A binder that lies across β-strands has a mixed chemical problem to solve. It must cover greasy side chains while also satisfying the charges and backbone groups scattered among them. The target here, an Lrp/AsnC ligand binding domain-containing protein from Alphaproteobacteria, presents such a face, bordered by loops and a C-terminal tail. The binder is a 77-residue minibinder with two helices. All structures and outcomes below are computed predictions, and none rests on a binding measurement.

Target sequence: MFVSTSQDGPHRTLTLMETGTLLGFTVRVREDYDVNAVRAVMMVEVVGKSTTQVIRKLRGLTEISALHTTNGNWDLVADIRAASLADFDRVLREVRMIDGVANSETSLLLSSV

Starting binder: SKKRRRRRAAMRKAFREFVKALKEAEEEALRAFEESGGEGSREELREYLERMWDRFMEAFRARMEEIDAEAEAEEED

The predicted pose of the binder on its target:
């Protein structure tokens, strides 16, 4: 996987490519934007009757901008918006340490254009 | 339990299918933007992506409810 950066006037373009199979896509940001911003979706698997407690703790994380659940369910889906990769990594660790979280699976999305 | 494992497996499968579809839609939107030579503003692309993400999340929430309902029906039988 290769990452390249180029500058076009006041814009900086980040290009991500995979060797062997070309997944060409370009994220274009202004030089004055925070290029470390991260958007992700995360599925959280909850143990037993811990859903209310887990929801309360997840809502304490400002990087979780939305949280989706169903009645009587044990799975949650979180929309994550972090200002940096470091904040994103911290959030993932904090989620996995919450009592009642059995597992989590996260996928990065296009974060900036 | 066996029912809990099947519900969990169905949720994982649904989530992965949702993520795949969402990433494909993001790539298509970005490709269309690049092919237009960036005619639309970056703000317009971001607004489009955010609306698309909202619609995908709503669809996935509905799918989660379906899986839960299917699991509830099995429990009563």
């Amino acid at each position: 996987m290769f990452v390249s950066t180029s500058q076009d006037g006041p814009h900086r373009t980040l290009t991500l490519m995979e060797t062997g199979t070309l997944l060409g896509f370009t994220v274009r940001v202004r030089e004055d934007y925070d290029v470390n911003a991260v958007r992700a979706v995360m599925m959280v698997e909850v143990v037993g009757k811990s859903t209310t407690q887990v929801i309360r703790k997840l809502r304490g994380l400002t990087e979780i901008s939305a949280l989706h659940t169903t009645n009587g369910n044990w799975d949650l889906v979180a929309d994550i918006r972090a200002a940096s990769l470091a904040d994103f990594d911290r959030v993932l660790r904090e989620v996995r340490m919450i009592d009642g979280v059995a597992n989590s699976e996260t996928s990065l999305l296009l974060s900036s254009v | 339990s066996k029912k809990r494992r099947r519900r969990r497996a169905a949720m994982r499968k649904a989530f992965r299918e949702f993520v795949k579809a969402l990433k494909e839609a993001e790539e298509e939107a970005l490709r269309a933007f690049e092919e237009s030579g960036g005619e639309g503003s970056r703000e317009e692309l971001r607004e489009y992506l955010e609306r698309m993400w909202d619609r995908f999340m709503e669809a996935f929430r509905a799918r989660m409810e379906e899986i839960d309902a299917e699991a509830e029906a099995e429990e009563e039988d």

The site includes the target's nonpolar V41, M43 and V77, its acidic E45, D75 and E105, and L109, L110 and V113 in the tail. Each round makes substitutions in the binder and compares the result with the parent, the best design so far. Only a variant that scores above the parent replaces it.

## Round 1: position 18

F18Y, in helix 1, is predicted to boost binding. The phenylalanine only grazes target V41, and the tyrosine, which adds a hydroxyl to the same ring, holds no lasting contact with the target. The binder shifts, however, and its R61 comes to rest against target H68. Any benefit therefore seems indirect, perhaps arising from how the helices are seated. Y18 is carried forward.

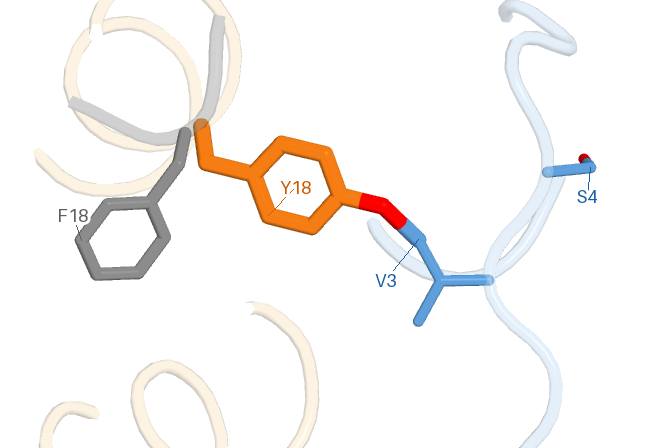
F18Y is shown with target V3 and S4, with the old side chain in gray, the new one in orange and target residues in blue. Dashes in these pictures mark polar contacts in a single prediction; the text follows the consensus of the predictions, so the two can differ.

## Round 2: position 11

With M11Y, computed binding goes down. The methionine in helix 1 lies against target D75, whereas the tyrosine reaches M43, T70 and W74 as well. Yet the binder moves: its M64 leaves target D75, and its D68 trades a hydrogen bond to target T70 for simple contact with N71. The rigid ring probably makes room for itself at the expense of helix 2.

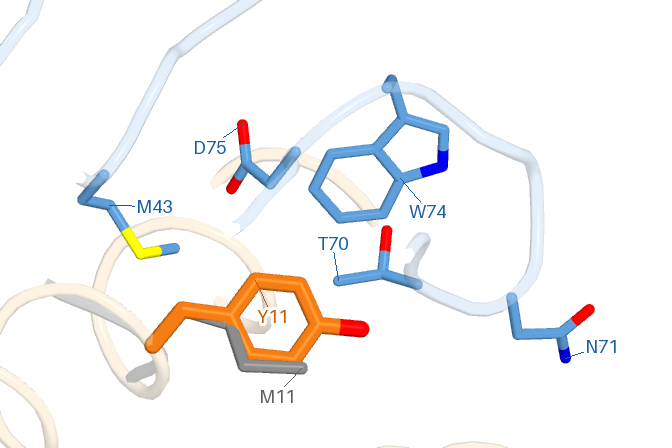
M11Y is shown among target M43, T70, N71, W74 and D75.

## Round 3: positions 15 and 62

Together, F15W and A62L make the modelled interaction stronger. In helix 1, tryptophan keeps the phenylalanine's contacts with target V41, M42, M43 and E105 and extends to V77. In helix 2, the alanine has no steady partner, and leucine merely brushes target M1. Binder M57 gains contact with target D79, while binder R16 and L22 ease away from target E105 and L109, respectively.

A broader ring covering the nonpolar strands is an attractive explanation, but the two effects cannot be separated. Both substitutions join Y18 in the parent.

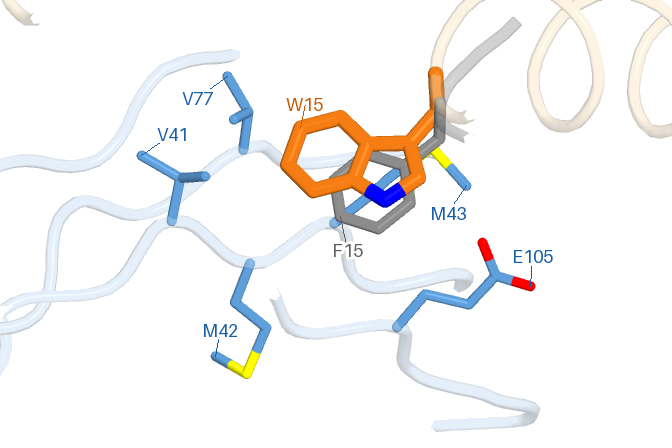
F15W is shown against target V41, M42, M43, V77 and E105.

## Round 4: positions 42 and 64

The helix 2 pair R42L and M64L is expected to hurt badly, and the variant cannot be placed reliably on the target. In the parent, R42 lies against target V113 and M64 against target V77. Leucine has neither arginine's reach nor methionine's slender flexibility, so either site could be responsible.

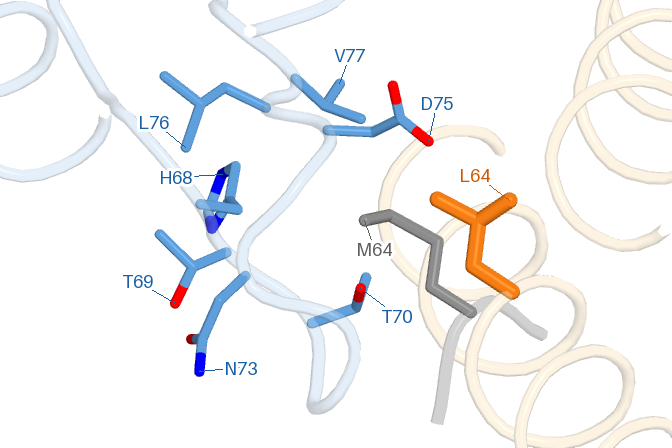
M64L is shown near target H68, T70, D75 and V77.

## Round 5: positions 29 and 49

A29V with L49I scores far below the parent. Position 29, in helix 1, stays clear of the target. In helix 2, the leucine's light touch on target L110 and V113 gives way to isoleucine contacts with L109 and V113. The binder shifts, its W53 leaves target L110 for V41, and its M11 loses target D75. Both new residues branch at the β-carbon, which helices tolerate less well, and either might disturb the fit.

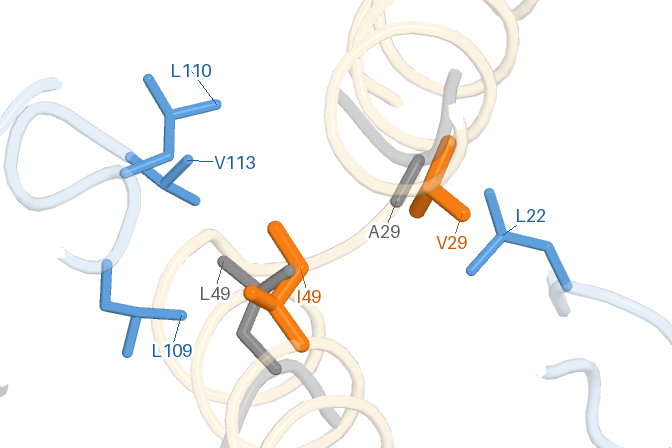
L49I and A29V are shown with target L22, L109, L110 and V113.

## Round 6: position 16

R16H is predicted to diminish binding sharply. The arginine in helix 1 forms a salt bridge with target E105, and the shorter, mostly neutral histidine offers only a hydrogen bond. As the binder moves, its W53 exchanges target L110 for V41 and D79, and its W15 and L45 lose target V77 and V113, respectively. This acid appears to want a long, positively charged partner.

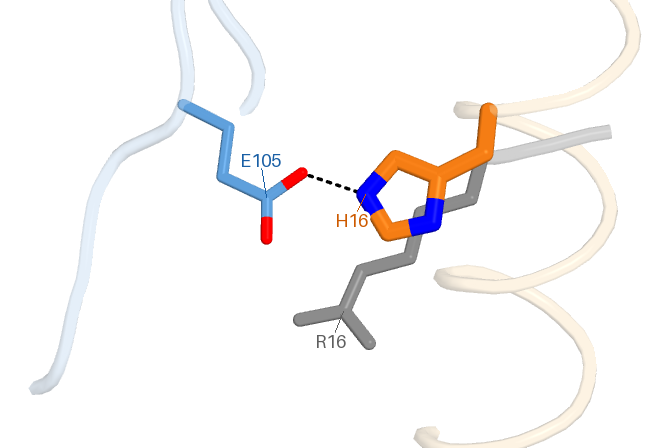
R16H is shown beside target E105.

## Round 7: position 24

Computed binding falls steeply with E24F, and no dependable placement of the binder emerges. This glutamate in helix 1 has no regular target partner, so the contacts do not explain the result. An exposed aromatic ring in place of a charge might favor competing arrangements.

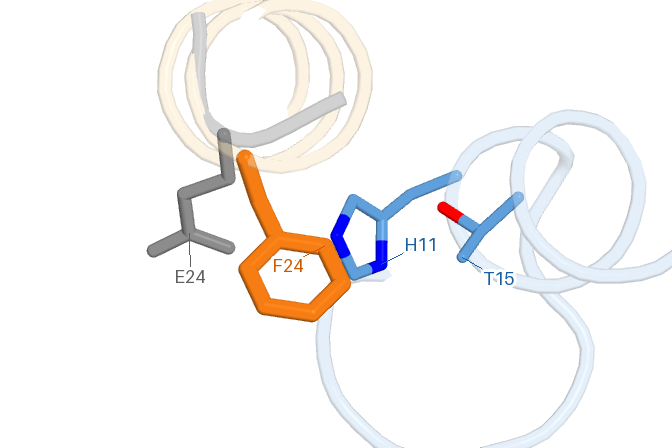
E24F is overlaid on the parent's pose near target H11 and T15.

## Round 8: position 44

E44Y, in helix 2, scores below the parent. Neither glutamate nor tyrosine engages the target steadily, so the added ring brings no evident return. The binder does shift, but no particular contact accounts for the decline.

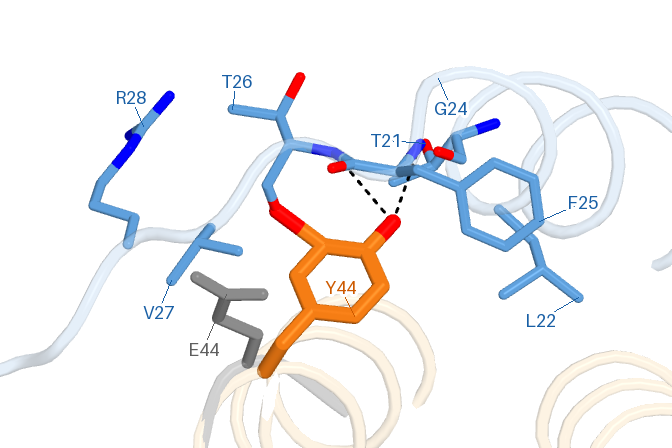
E44Y is shown near target T21, L22 and the stretch from G24 to R28.

## Round 9: position 26

E26K makes the modelled interaction much weaker, leaving the binder's position uncertain. The glutamate in helix 1 rests against target L110 and hydrogen-bonds to its backbone. A carboxylate can accept a hydrogen bond from a backbone NH, whereas lysine's ammonium group can only donate. The substitution probably releases an anchor on the target's tail.

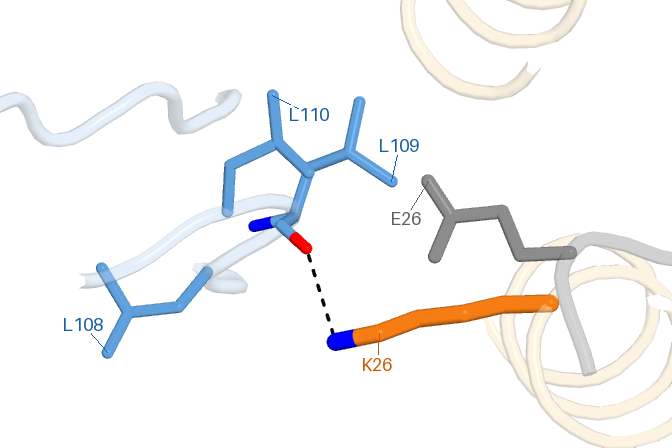
E26K is shown with target L108, L109 and L110.

## Round 10: position 26 again

E26I is also expected to hurt greatly. Isoleucine touches target L109 but gives up both the contact and the hydrogen bond with L110. In the shifted complex, binder L30 loses target L110 too, and binder K23 loses its hydrogen bond to the backbone of target L108. New nonpolar contacts, including binder F33 with target F25, do not compensate. Although the tail is rich in leucine, its backbone seems to need polar partners.

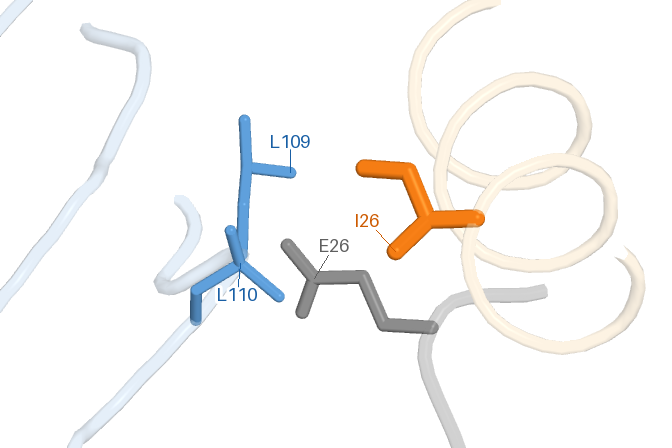
E26I is shown beside target L109 and L110.

## Round 11: positions 18 and 55

Combining Y18F with R55K sends computed binding far down. Neither position, one in each helix, has a lasting target contact before or after. Still, the binder moves: its F56 and M57 lose target V41 and D79, respectively, while its L22 gains target L109. The result agrees with the preference for tyrosine in round 1, although the lysine may contribute.

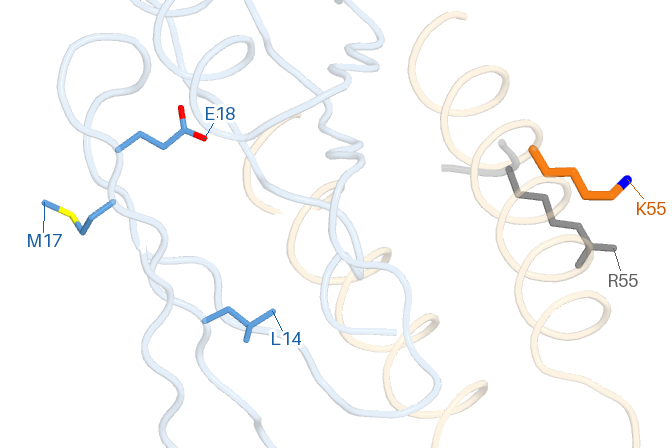
R55K is shown near target L14, M17 and E18.

## Round 12: positions 49 and 65

L49V and E65D, both in helix 2, are predicted to diminish binding substantially. Valine meets target L109 where leucine skims L110 and V113. Aspartate only grazes target T70 and N71, whereas the longer glutamate sits against T70. The binder shifts, losing the E26 hydrogen bond and L30 contact with target L110, along with the W15 contact with target V77. As in round 5, a β-branched residue at 49 accompanies a poorer hold on the tail, but neither round tests it alone.

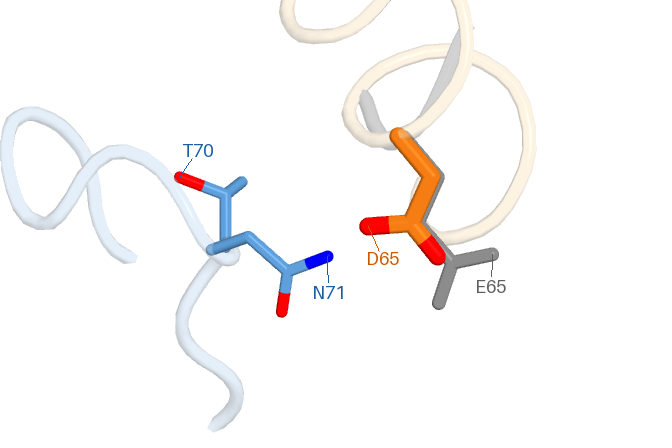
E65D is shown beside target T70 and N71.

## Round 13: positions 24 and 26

The helix 1 variant carrying E24I and E26T scores far below the parent and has no well-defined position on the target. E24 has no steady contact to lose, but E26 has its hydrogen bond to target L110. Threonine is polar, yet probably too short to take over. Since other substitutions at each position fare poorly alone, both may contribute.

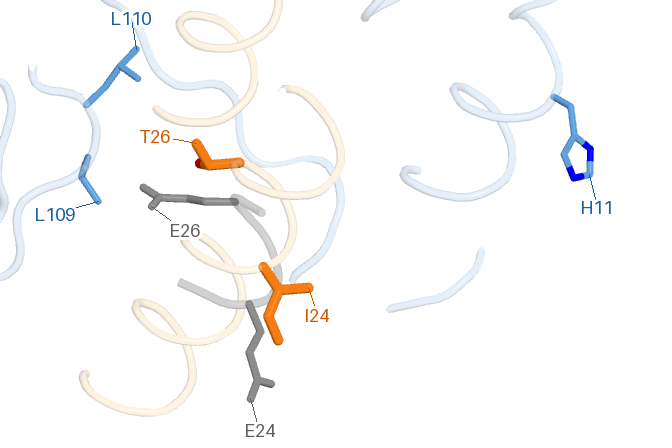
E26T and E24I are shown with target H11, L109 and L110.

## Round 14: position 30

With L30I, the modelled interaction gets weaker. Both isomers contact target L110 from helix 1, but the binder shifts and its E26, one turn away, loses the hydrogen bond to that residue's backbone. Binder D68 gains one to the backbone of target G72, without making up the difference. Moving a single methyl branch may be enough to misalign a neighboring polar contact.

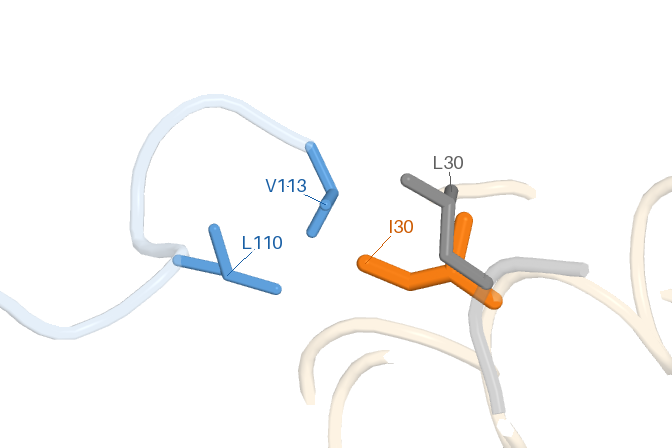
L30I is shown with target L110 and V113.

## Round 15: position 26 once more

E26A brings a large drop in computed binding, and the placement of the binder becomes unreliable. Alanine suits a helix and adds neither bulk nor charge, but it cannot hydrogen-bond through its side chain to target L110. Taken with lysine, isoleucine and threonine, it suggests that the common problem is the missing glutamate.

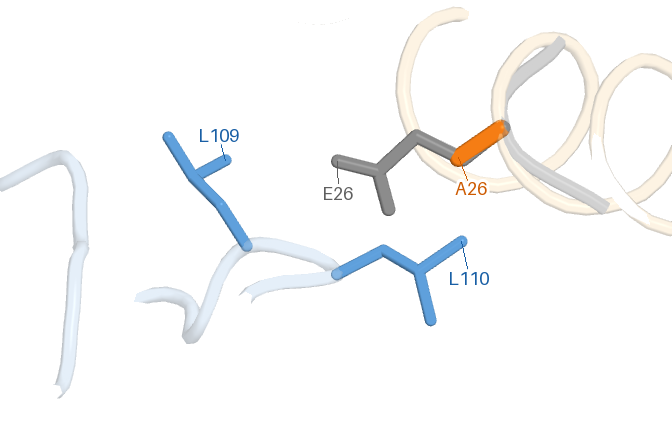
E26A is overlaid on the parent's pose beside target L109 and L110.

## Round 16: position 4

R4E is expected to hurt severely, with no trustworthy arrangement of the complex. Near the start of helix 1, the arginine lies against target W74, and a cation is a good match for an electron-rich indole ring. Glutamate would forfeit that attraction and bring negative charge toward a region that already holds target E45 and D75.

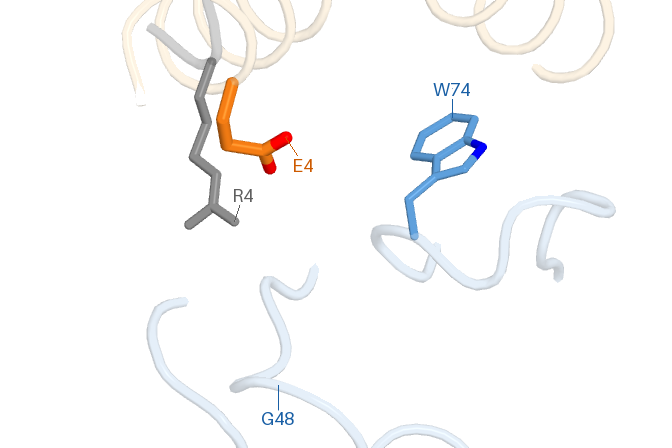
R4E is shown with target G48 and W74.

## Round 17: positions 38 and 41

G38S and S41F, in the loop between the helices, together make the modelled interaction far weaker and leave its geometry unresolved. Neither original residue holds on to the target, so lost contacts offer no explanation. Glycine permits unusual backbone angles and serine can cap a helix, so the turn itself may suffer.

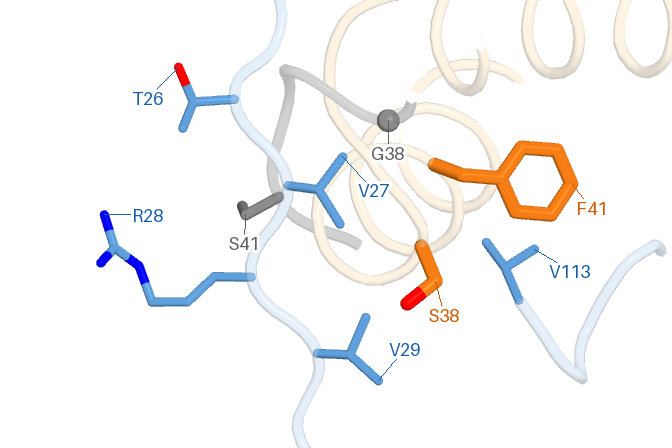
S41F and G38S are overlaid on the parent's pose near target T26, V27, R28, V29 and V113.

## Round 18: positions 44 and 45

E44N with L45V scores far below the parent, and the binder finds no convincing placement. E44 has no steady partner, while L45 meets target V113, which the shorter valine may struggle to reach. Both replacements also favor helices less than the originals and could loosen the start of helix 2.

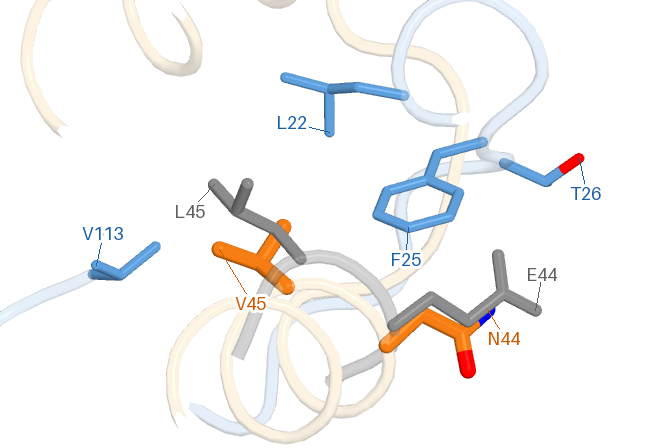
L45V and E44N are overlaid on the parent's pose near target L22, F25, T26 and V113.

## Round 19: position 61

R61L, in helix 2, is predicted to boost binding. Both side chains lie against target H68, but leucine covers the ring without bringing a charge to the interface. The binder settles differently, with its L22 meeting target L109, its L49 meeting target L110, and its D68 hydrogen-bonding to the backbone of target G72.

These gains apparently outweigh the loss of the binder's M11 contact with target D75, its W15 contact with target V77 and its D54 salt bridge with target R39. L61 is kept.

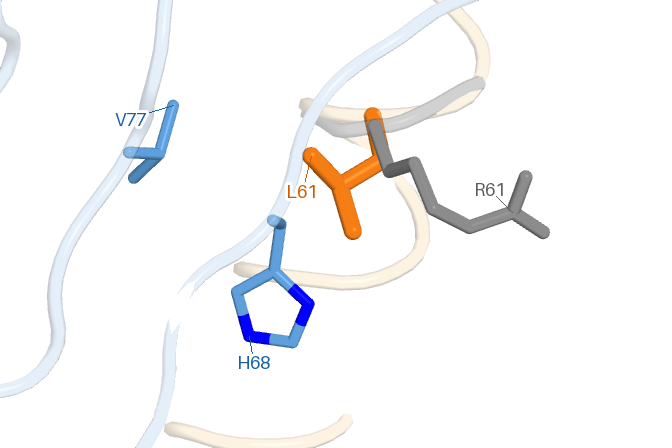
R61L is shown with target H68 and V77.

## What the target wants

The best design carries F15W, Y18 from the F18Y substitution, R61L and A62L. It scores far above the starting binder, and its interface is predicted with confidence.

Final binder: SKKRRRRRAAMRKAWREYVKALKEAEEEALRAFEESGGEGSREELREYLERMWDRFMEAFLLRMEEIDAEAEAEEED

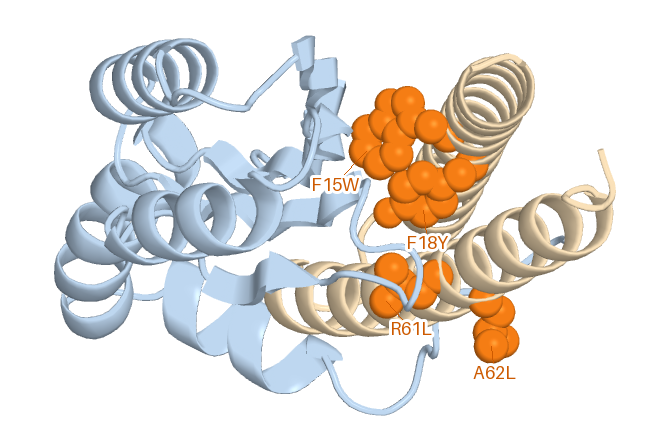
The final complex has the target in pale blue, the binder in pale orange and the side chains that differ from the start as orange spheres.

The predictions favor a nonpolar center. Binder W15 covers target V41, M42 and M43 and hydrogen-bonds to E105, while binder M57, F60, L61 and M64 cover the patch formed by target V41, H68 and V77. Tyrosine is preferred at binder position 18, apparently for indirect reasons.

Around that center, the models favor long, positive side chains. Binder R4 and R7 lie against target W74, and binder R7, R8, R12 and R16 pair with the target acids D75, E45 and E105. Only R4 and R16 are tested directly, and both replacements are expected to hurt greatly. In helix 2, binder E50 pairs with target R81, and binder D68 hydrogen-bonds to target T70 and G72.

The tail appears to need both kinds of chemistry. Binder L22, L30, L45, L49 and W53 supply nonpolar cover for target L109, L110 and V113, while binder E26 holds the backbone of target L110. That glutamate is the best-supported single requirement.

The predictions argue against replacing E26, removing positive charge at 4 or 16, putting a bulky ring at 11, or exchanging the leucines along the tail for β-branched residues, although only L30 is tested alone. They also counsel care with aromatic residues at 24 and 44 and with the connecting loop, since positions that make no steady target contact can still lower computed binding.